The target is uridine kinase from Microbacteriaceae, possibly a single domain of it: MTDEYHGVAVGLADELLHNYPHGRVTAAIDALPGDPTAPLADALADELRGRGAWATRLTLGDEAAIAAFRSAGIAGFRAEEGDGILVVDGTGLHADGIVDIWNLSVWVSSDPEPDPRDPAARRYLIDADPPRRADAVVDISDPEEAVRRFSDWCVVPRRRR

The starting binder is a 75-residue miniprotein with four helices: REELLREALAEVEAFVEAVRRDSADAEARTEAFKQRLIEKYGLSDFGVKQLFKAANQPPPDPAYVKQTYDTILDH

Backbone model:
Amino acid sequence: MTDEYHGVAVGLADELLHNYPHGRVTAAIDALPGDPTAPLADALADELRGRGAWATRLTLGDEAAIAAFRSAGIAGFRAEEGDGILVVDGTGLHADGIVDIWNLSVWVSSDPEPDPRDPAARRYLIDADPPRRADAVVDISDPEEAVRRFSDWCVVPRRRR
Amino acid sequence: REELLREALAEVEAFVEAVRRDSADAEARTEAFKQRLIEKYGLSDFGVKQLFKAANQPPPDPAYVKQTYDTILDH
């Protein structure tokens, strides 16, 4: 196996193309800073392109990039003509204000019960609860094979304030 | 057909607002509400998920709402 993300990427591509066969489609690959997001995002984009889809890549590396994408980038992408899939990777992609713009959102994690030292990372986990908000959860604890796990996707409305 | 989805989305928006005001038993209330939507509107689990995504956008994005309806109708 030359790519530990291939199997998961195939399944995600199947889901994207089945559920969103036309239009301007967005997918988000999110994780805590210590876990890589680009490898899965690249594998997914490559799989989509191999199937003839127009797929592009974007990394949202910090809060300023996320804010700029939310305020202008998403509208610019949606205004382009023709079918296309934007595969975005980064951190904080399940945060309030951006989580609901993704057609498919993915949470990548090496640790099912993360306990990061960074206060910002801890607050993000508490506020956004990405394992419950994501459409797909991908376990990368095995460095040789990424695996999609059963998702506890929850329809529970967001509770803030 | 789209008119029914508009009605369904309005019900989801009202439900989301109600749970924001009072989150008691939110998970159980949400599962019961989901089942009622499926029965009343003939929606799949996927369709209900799409309506909740649309209802949770602050503020509403008309292009996303239209995409949501198209996605449900094509599914």

The site combines the aromatic ring of target Y20 with charged residues such as R78, D100, R132 and D135. From binder helix 3, F46 rests on target N19 and Y20, Q50 hydrogen-bonds to Y20, and K49 and K53 form salt bridges with D135. The following loop and helix 4 reach target D100, R78 and Y20, while helices 1 and 2 lie against the target's C-terminal stretch. All structures and binding effects described here come from a model, and none has been measured. Replacements always refer to the binder, and each design is built from, and compared with, the best design so far.

The first design, R20Q/N56K/Q57W, comes out behind in the prediction. Binder R20 in helix 1 only grazes the target, but N56, which ends helix 3, and Q57 in the next loop both sit against target D100, with Q57 hydrogen-bonding to its backbone. The variant has no reliable placement. Bulky tryptophan may be unable to reproduce that bond, though any of the replacements could contribute.

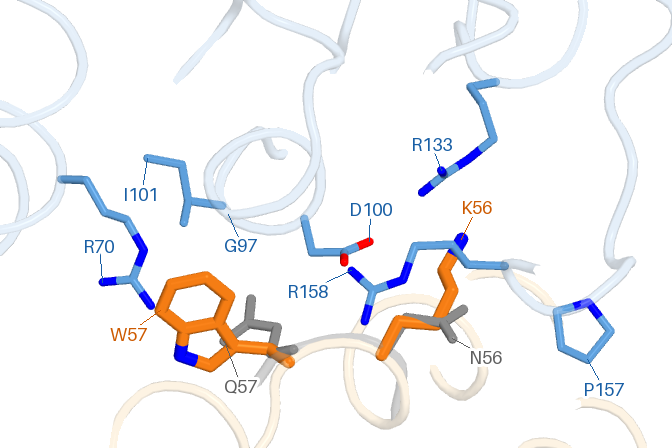
Q57W and N56K are overlaid on the earlier pose near target R70, D100 and I101, with old side chains gray, new ones orange and target residues blue. In every panel, a dashed line is a polar contact in that particular model; the discussion ignores those that don't recur across predictions.

T71I is predicted to weaken binding. Binder T71, in helix 4, lies against target Y20, and with isoleucine there the model cannot settle on a pose. Isoleucine is larger and has no hydroxyl, which suggests that this position prefers a compact polar side chain despite its aromatic neighbor.

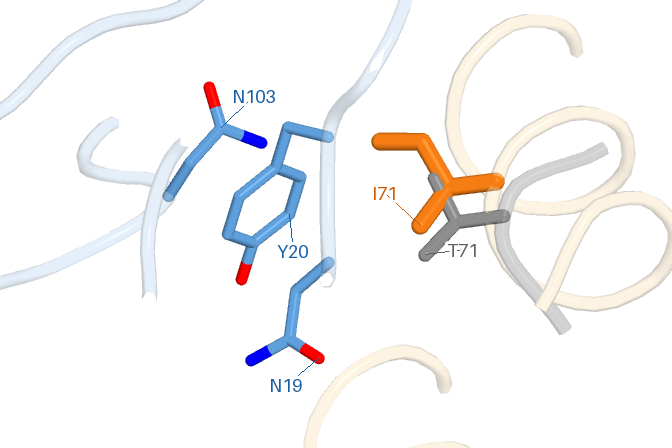
T71I is shown with target N19, Y20 and N103.

A18R/A55G/Y64F is predicted to be tolerated, with no clear gain or loss. Binder positions 18 and 55, in helices 1 and 3, make no lasting target contact before or after. In helix 4, F64 keeps the tyrosine's contact with target R78 and adds D100, I101 and W102. However, the binder shifts, pulling V16 and V19 off target P157 and T30 off target V156. These effects may cancel, and the starting design is kept.

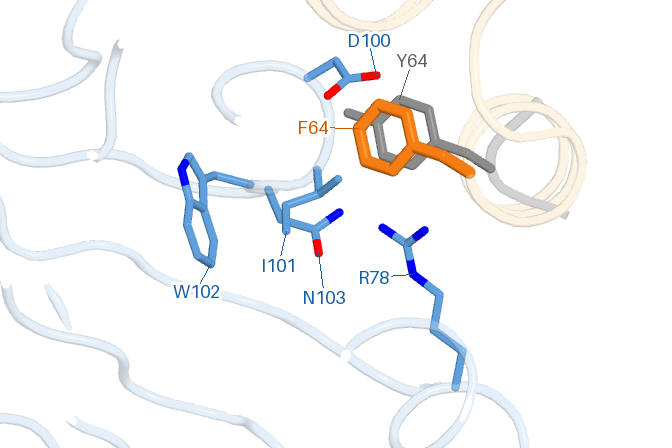
Y64F is shown among target R78, D100, I101, W102 and N103.

With V16L/R20I/D61I, the modelled interaction gets weaker. In helix 1, binder V16 and R20 originally lie by target P157 and R158, while loop residue D61 pairs with target R78. Isoleucine cannot form that salt bridge, a plausible cost, but the new complex is too uncertain to show what happens.

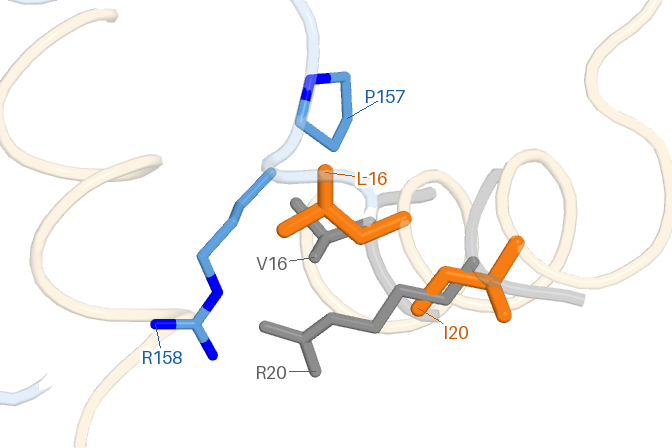
R20I and V16L are overlaid on the earlier pose beside target P157 and R158.

P58E/Q67N/T71N comes out ahead in the prediction. In the binder loop, P58 only brushes target R70, whereas E58 makes backbone hydrogen bonds to target R70 and D100 and a salt bridge with R160. Unlike proline, glutamate has a backbone NH to donate. In helix 4, position 67 stays at the fringe, but N71 keeps the contact with target Y20 and also reaches H22, bonding to its backbone. Binder D70 and D74 now meet H22 too, and Q57 bonds to target R78. The added polar contacts probably explain the gain, though no single replacement can be credited. This becomes the best design so far.

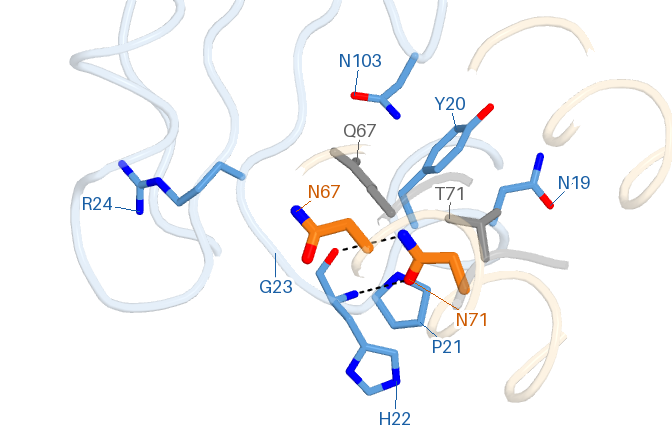
T71N and Q67N are shown beside target N19 through R24 and N103.

F46Y/Q50R/N56F is predicted to be very damaging. All lie in binder helix 3, where F46 and Q50 engage target Y20 and N56 now only skims D100, V155 and P157. No dependable pose remains. Each new side chain is larger, so crowding is one possible cause.

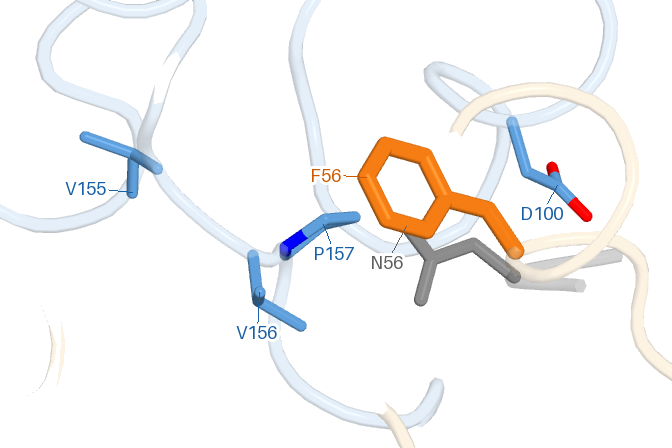
N56F is shown with target D100, V155, V156 and P157.

F46P/K53N/N71T falls far behind in the prediction. The replacements remove the binder ring that covers target N19 and Y20, the lysine that bonds to W102 and D135, and the amide that reaches the backbone of H22. Proline may also distort helix 3. With no trustworthy model of the complex, these costs cannot be separated.

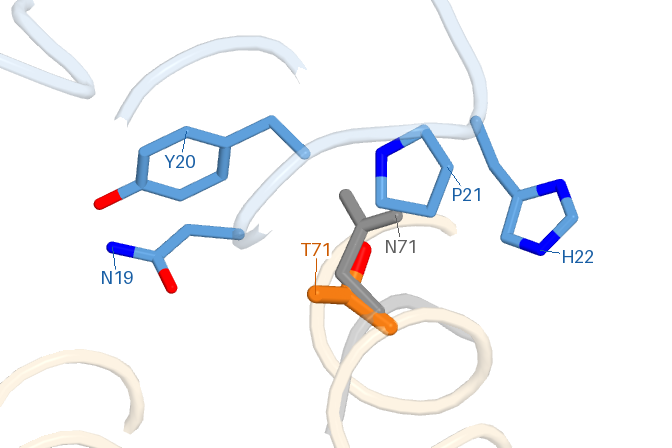
N71T is overlaid on the earlier pose beside target N19, Y20, P21 and H22.

For Q50E/N67Y/D74W, the modelled interaction gets weaker. Binder E50 preserves the hydrogen bond to target Y20, Y67 gains one to the backbone of H22, and K53 gains one to the backbone of N103. Against that, binder W74 trades aspartate's bond to H22 for packing on target P21, E58 loses its bond to D100, and V19 and E27 slip off the C-terminal stretch. The losses seem to outweigh the gains, a reminder that a new hydrogen bond need not improve the whole interface.

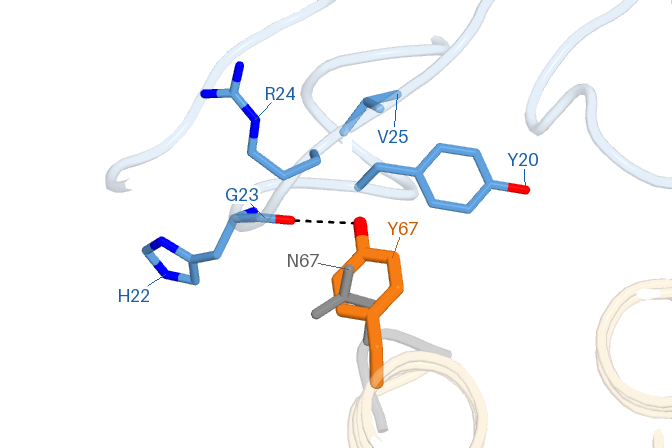
N67Y is shown near target Y20, H22, G23 and R24.

K49F/F52L/Y64A is predicted to weaken binding greatly. Beforehand, binder K49 meets target D135 and W153, its helix 3 neighbor F52 touches V155, and Y64 lies against R78. Afterward the binder cannot be placed with confidence. An aromatic ring offers arginine a broad, flat surface that alanine lacks, which could explain why the design with F64 fares better, although the other replacements may matter as much.

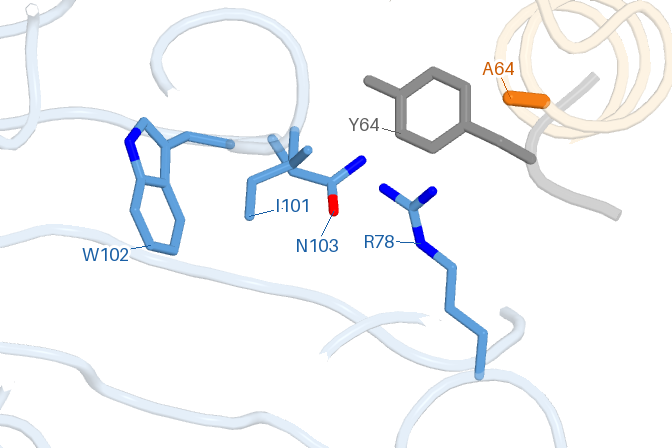
Y64A is overlaid on the earlier pose near target R78, I101, W102 and N103.

F46M/Q50N/K53D comes out far behind in the prediction. The original helix 3 residues hold target N19, Y20, W102 and D135, and no convincing pose survives their replacement. Binder D53 would put a negative charge near target D135, likely turning attraction into repulsion, while the shorter N50 may not reach Y20.

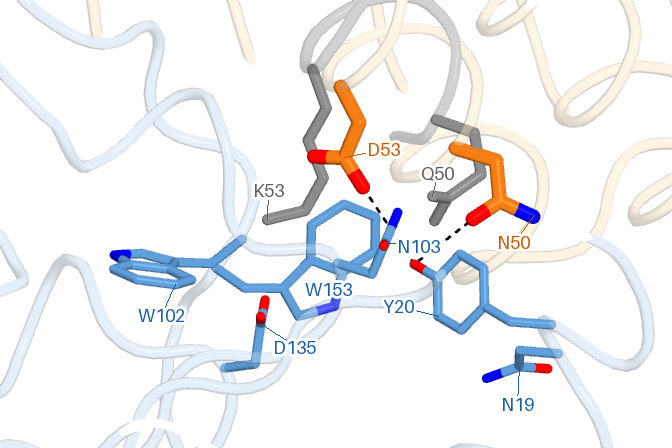
K53D and Q50N are shown with target Y20, W102, N103 and D135.

With V16E/E27Y/P59F, the modelled interaction gets much weaker. Binder V16 has been touching target P157, E27 in helix 2 pairing with R132, and loop residue P59 brushing R70. The new arrangement is unresolved. A charge beside a nonpolar ring, a lost salt bridge and a more flexible loop are all possible causes.

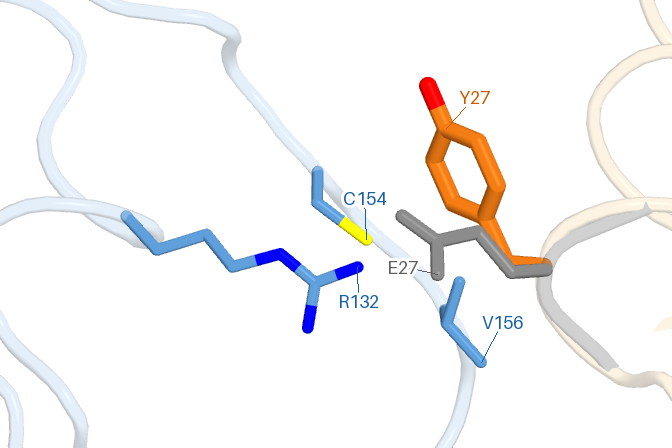
E27Y is overlaid on the earlier pose beside target R132, C154 and V156.

D70Y is predicted to be damaging. The tyrosine in helix 4 still touches target H22, as the aspartate does, but neighboring binder N71 loses its packing against that histidine. The cost belongs to this replacement alone, perhaps because the large ring disturbs the fit against the target loop.

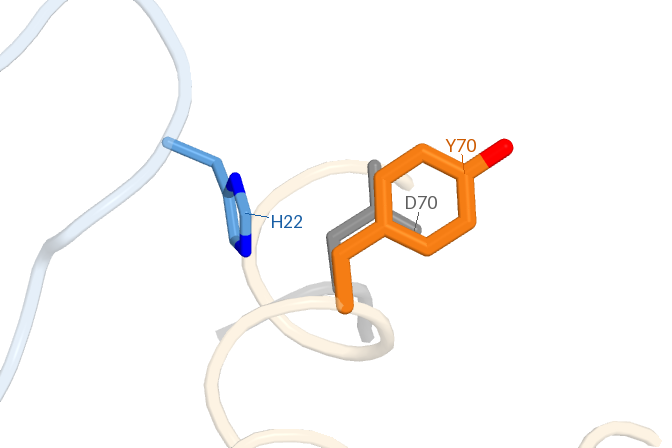
D70Y is shown beside target H22.

F52M/D70T/N71V is predicted to weaken binding sharply. The old binder residues contact target V155, H22 and Y20, while the new ones yield no credible pose. Valine, like isoleucine at binder position 71 earlier, has no side-chain hydrogen-bonding group. That fits a preference for polarity here, though this design does not isolate it.

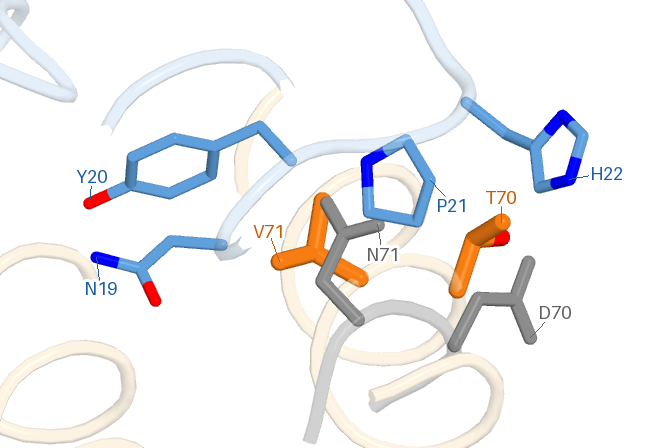
N71V and D70T are shown with target N19, Y20, P21 and H22.

N71T/D74S/H75L lands far behind in the prediction. At the binder's C-terminal end, N71 and D74 hydrogen-bond to target H22, and H75 to target N19. Threonine and serine may be too short to keep those bonds, and leucine's side chain cannot make one. The model no longer finds a clear binding position, suggesting that this polar group of residues helps anchor helix 4.

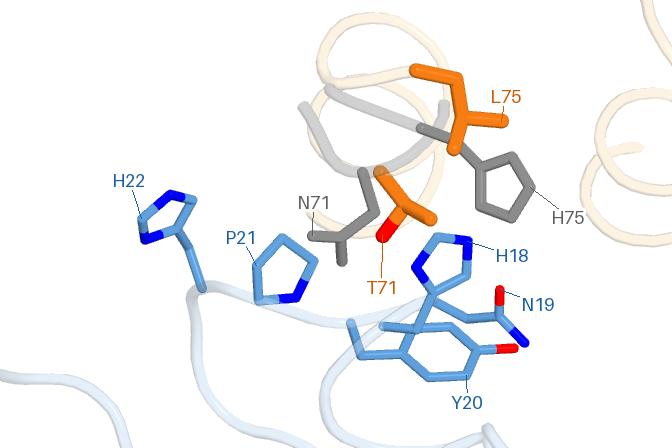
N71T and H75L are shown along target H18 through H22.

For F46S/Q57Y/D61T, the modelled interaction gets far weaker. Serine removes the binder ring over target N19 and Y20, while the loop replacements remove the Q57 amide linking target R78 and D100 and the D61 charge facing R78. The resulting pose is uncertain, and disruption of either patch could be responsible.

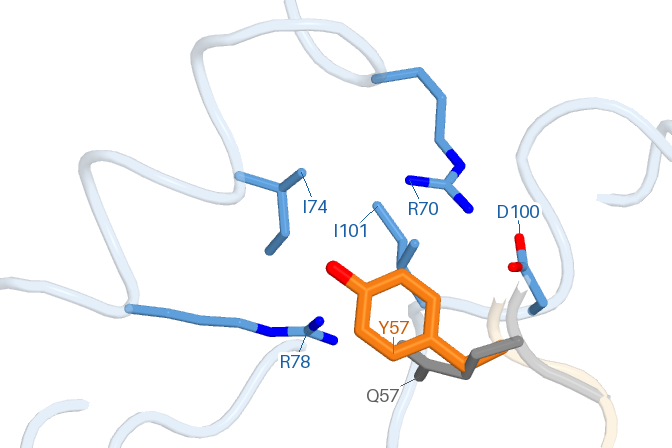
Q57Y is overlaid on the earlier pose among target R70, R78, D100 and I101.

E27I/F52Y/H75Y comes out behind in the prediction. Binder I27 only grazes target R132, where glutamate forms a salt bridge. Y52 loses phenylalanine's contact with target V155, and Y75 hardly reaches N19, to which histidine bonds. Every altered position loosens, so the cost may be shared.

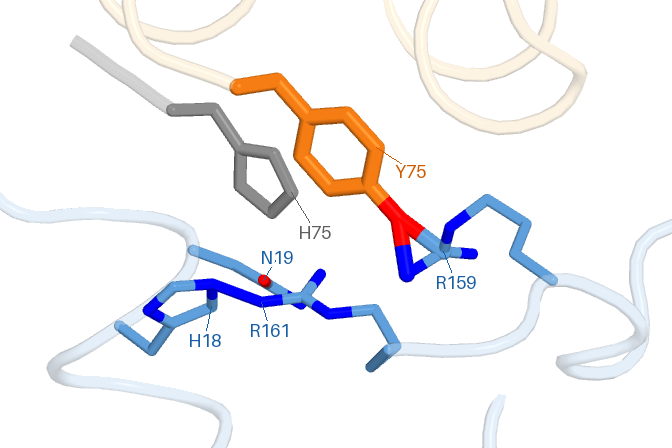
H75Y is shown with target H18, N19, R159 and R161.

E2R/K49M/Q50E is predicted to strengthen binding. Binder position 2, in helix 1, has no stable target contact either way. M49 gives up lysine's contacts with target D135 and W153 and just brushes Y20, while E50 keeps the hydrogen bond to Y20, whose hydroxyl suits a carboxylate partner. Binder K53 gains a bond to the backbone of target N103 and N67 settles against G23, as helix 2 loses contacts with R132 and V156. The contacts do not clearly explain the gain, and Q50E also appears in a design that falls behind. All three replacements are carried forward.

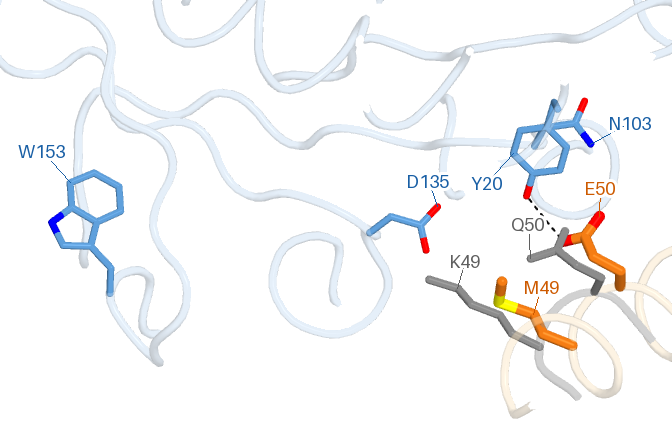
Q50E and K49M are shown with target Y20, N103, D135 and W153.

With G47A, the modelled interaction gets stronger, and the replacement is kept. Neither residue makes a persistent target contact, so contacts do not explain the result. Alanine favors helices more than glycine does and may steady binder helix 3 beside F46 and E50.

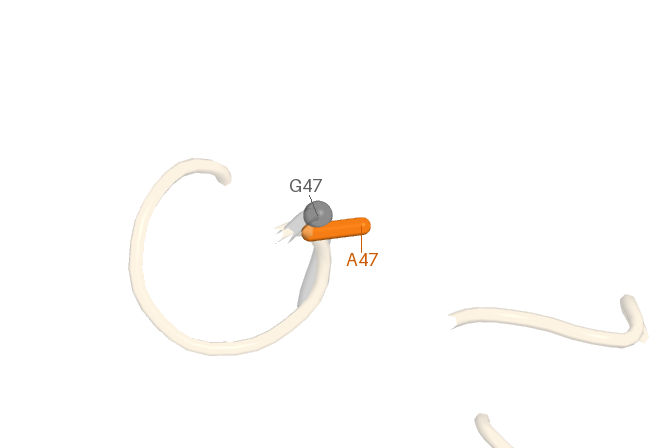
G47A is shown with no target residue close enough to be drawn.

The best design overall carries E2R/G47A/K49M/Q50E/P58E/Q67N/T71N and comes out far ahead of the start in the prediction, with a confidently modelled interface. Its sequence is: RRELLREALAEVEAFVEAVRRDSADAEARTEAFKQRLIEKYGLSDFAVMELFKAANQEPPDPAYVKNTYDNILDH

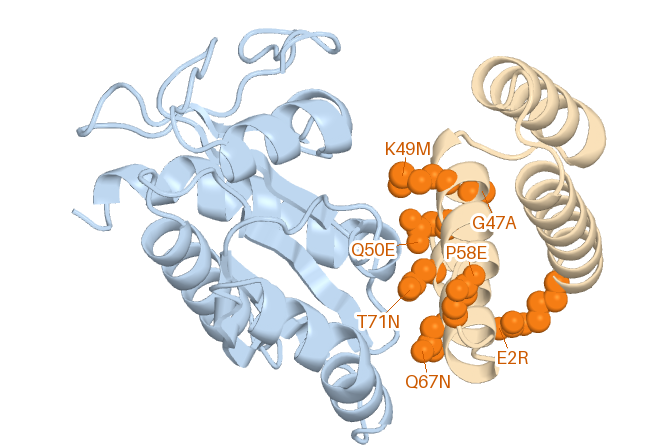
The final complex shows the target in pale blue and the binder in pale orange, with side chains that differ from the start as orange spheres.

The predictions favor a binder that surrounds target H18 through G23 with close packing and hydrogen bonds. On binder helix 3, that means aromatic F46, an acceptor such as E50 for target Y20, and the long, positive K53, which finally bonds to Y20 and the backbone of N103. Alanine is preferred to glycine at binder position 47. At the binder's C-terminal end, compact polar D70, N71 and D74 suit target H22, while H75 meets H18 and N19. A second patch uses the binder's Q57 amide for target R78 and D100, its E58 backbone for R70, and an aromatic ring at position 64 against R78.

The predictions disfavor isoleucine at binder position 71 and tyrosine at 70, each tested alone. Less directly, they argue against removing the ring at 46 or 64, the positive charge at 53 or the amide at 57. The starting salt bridges and the contacts with the target's C-terminal stretch appear less essential, since the best modelled interface does without them.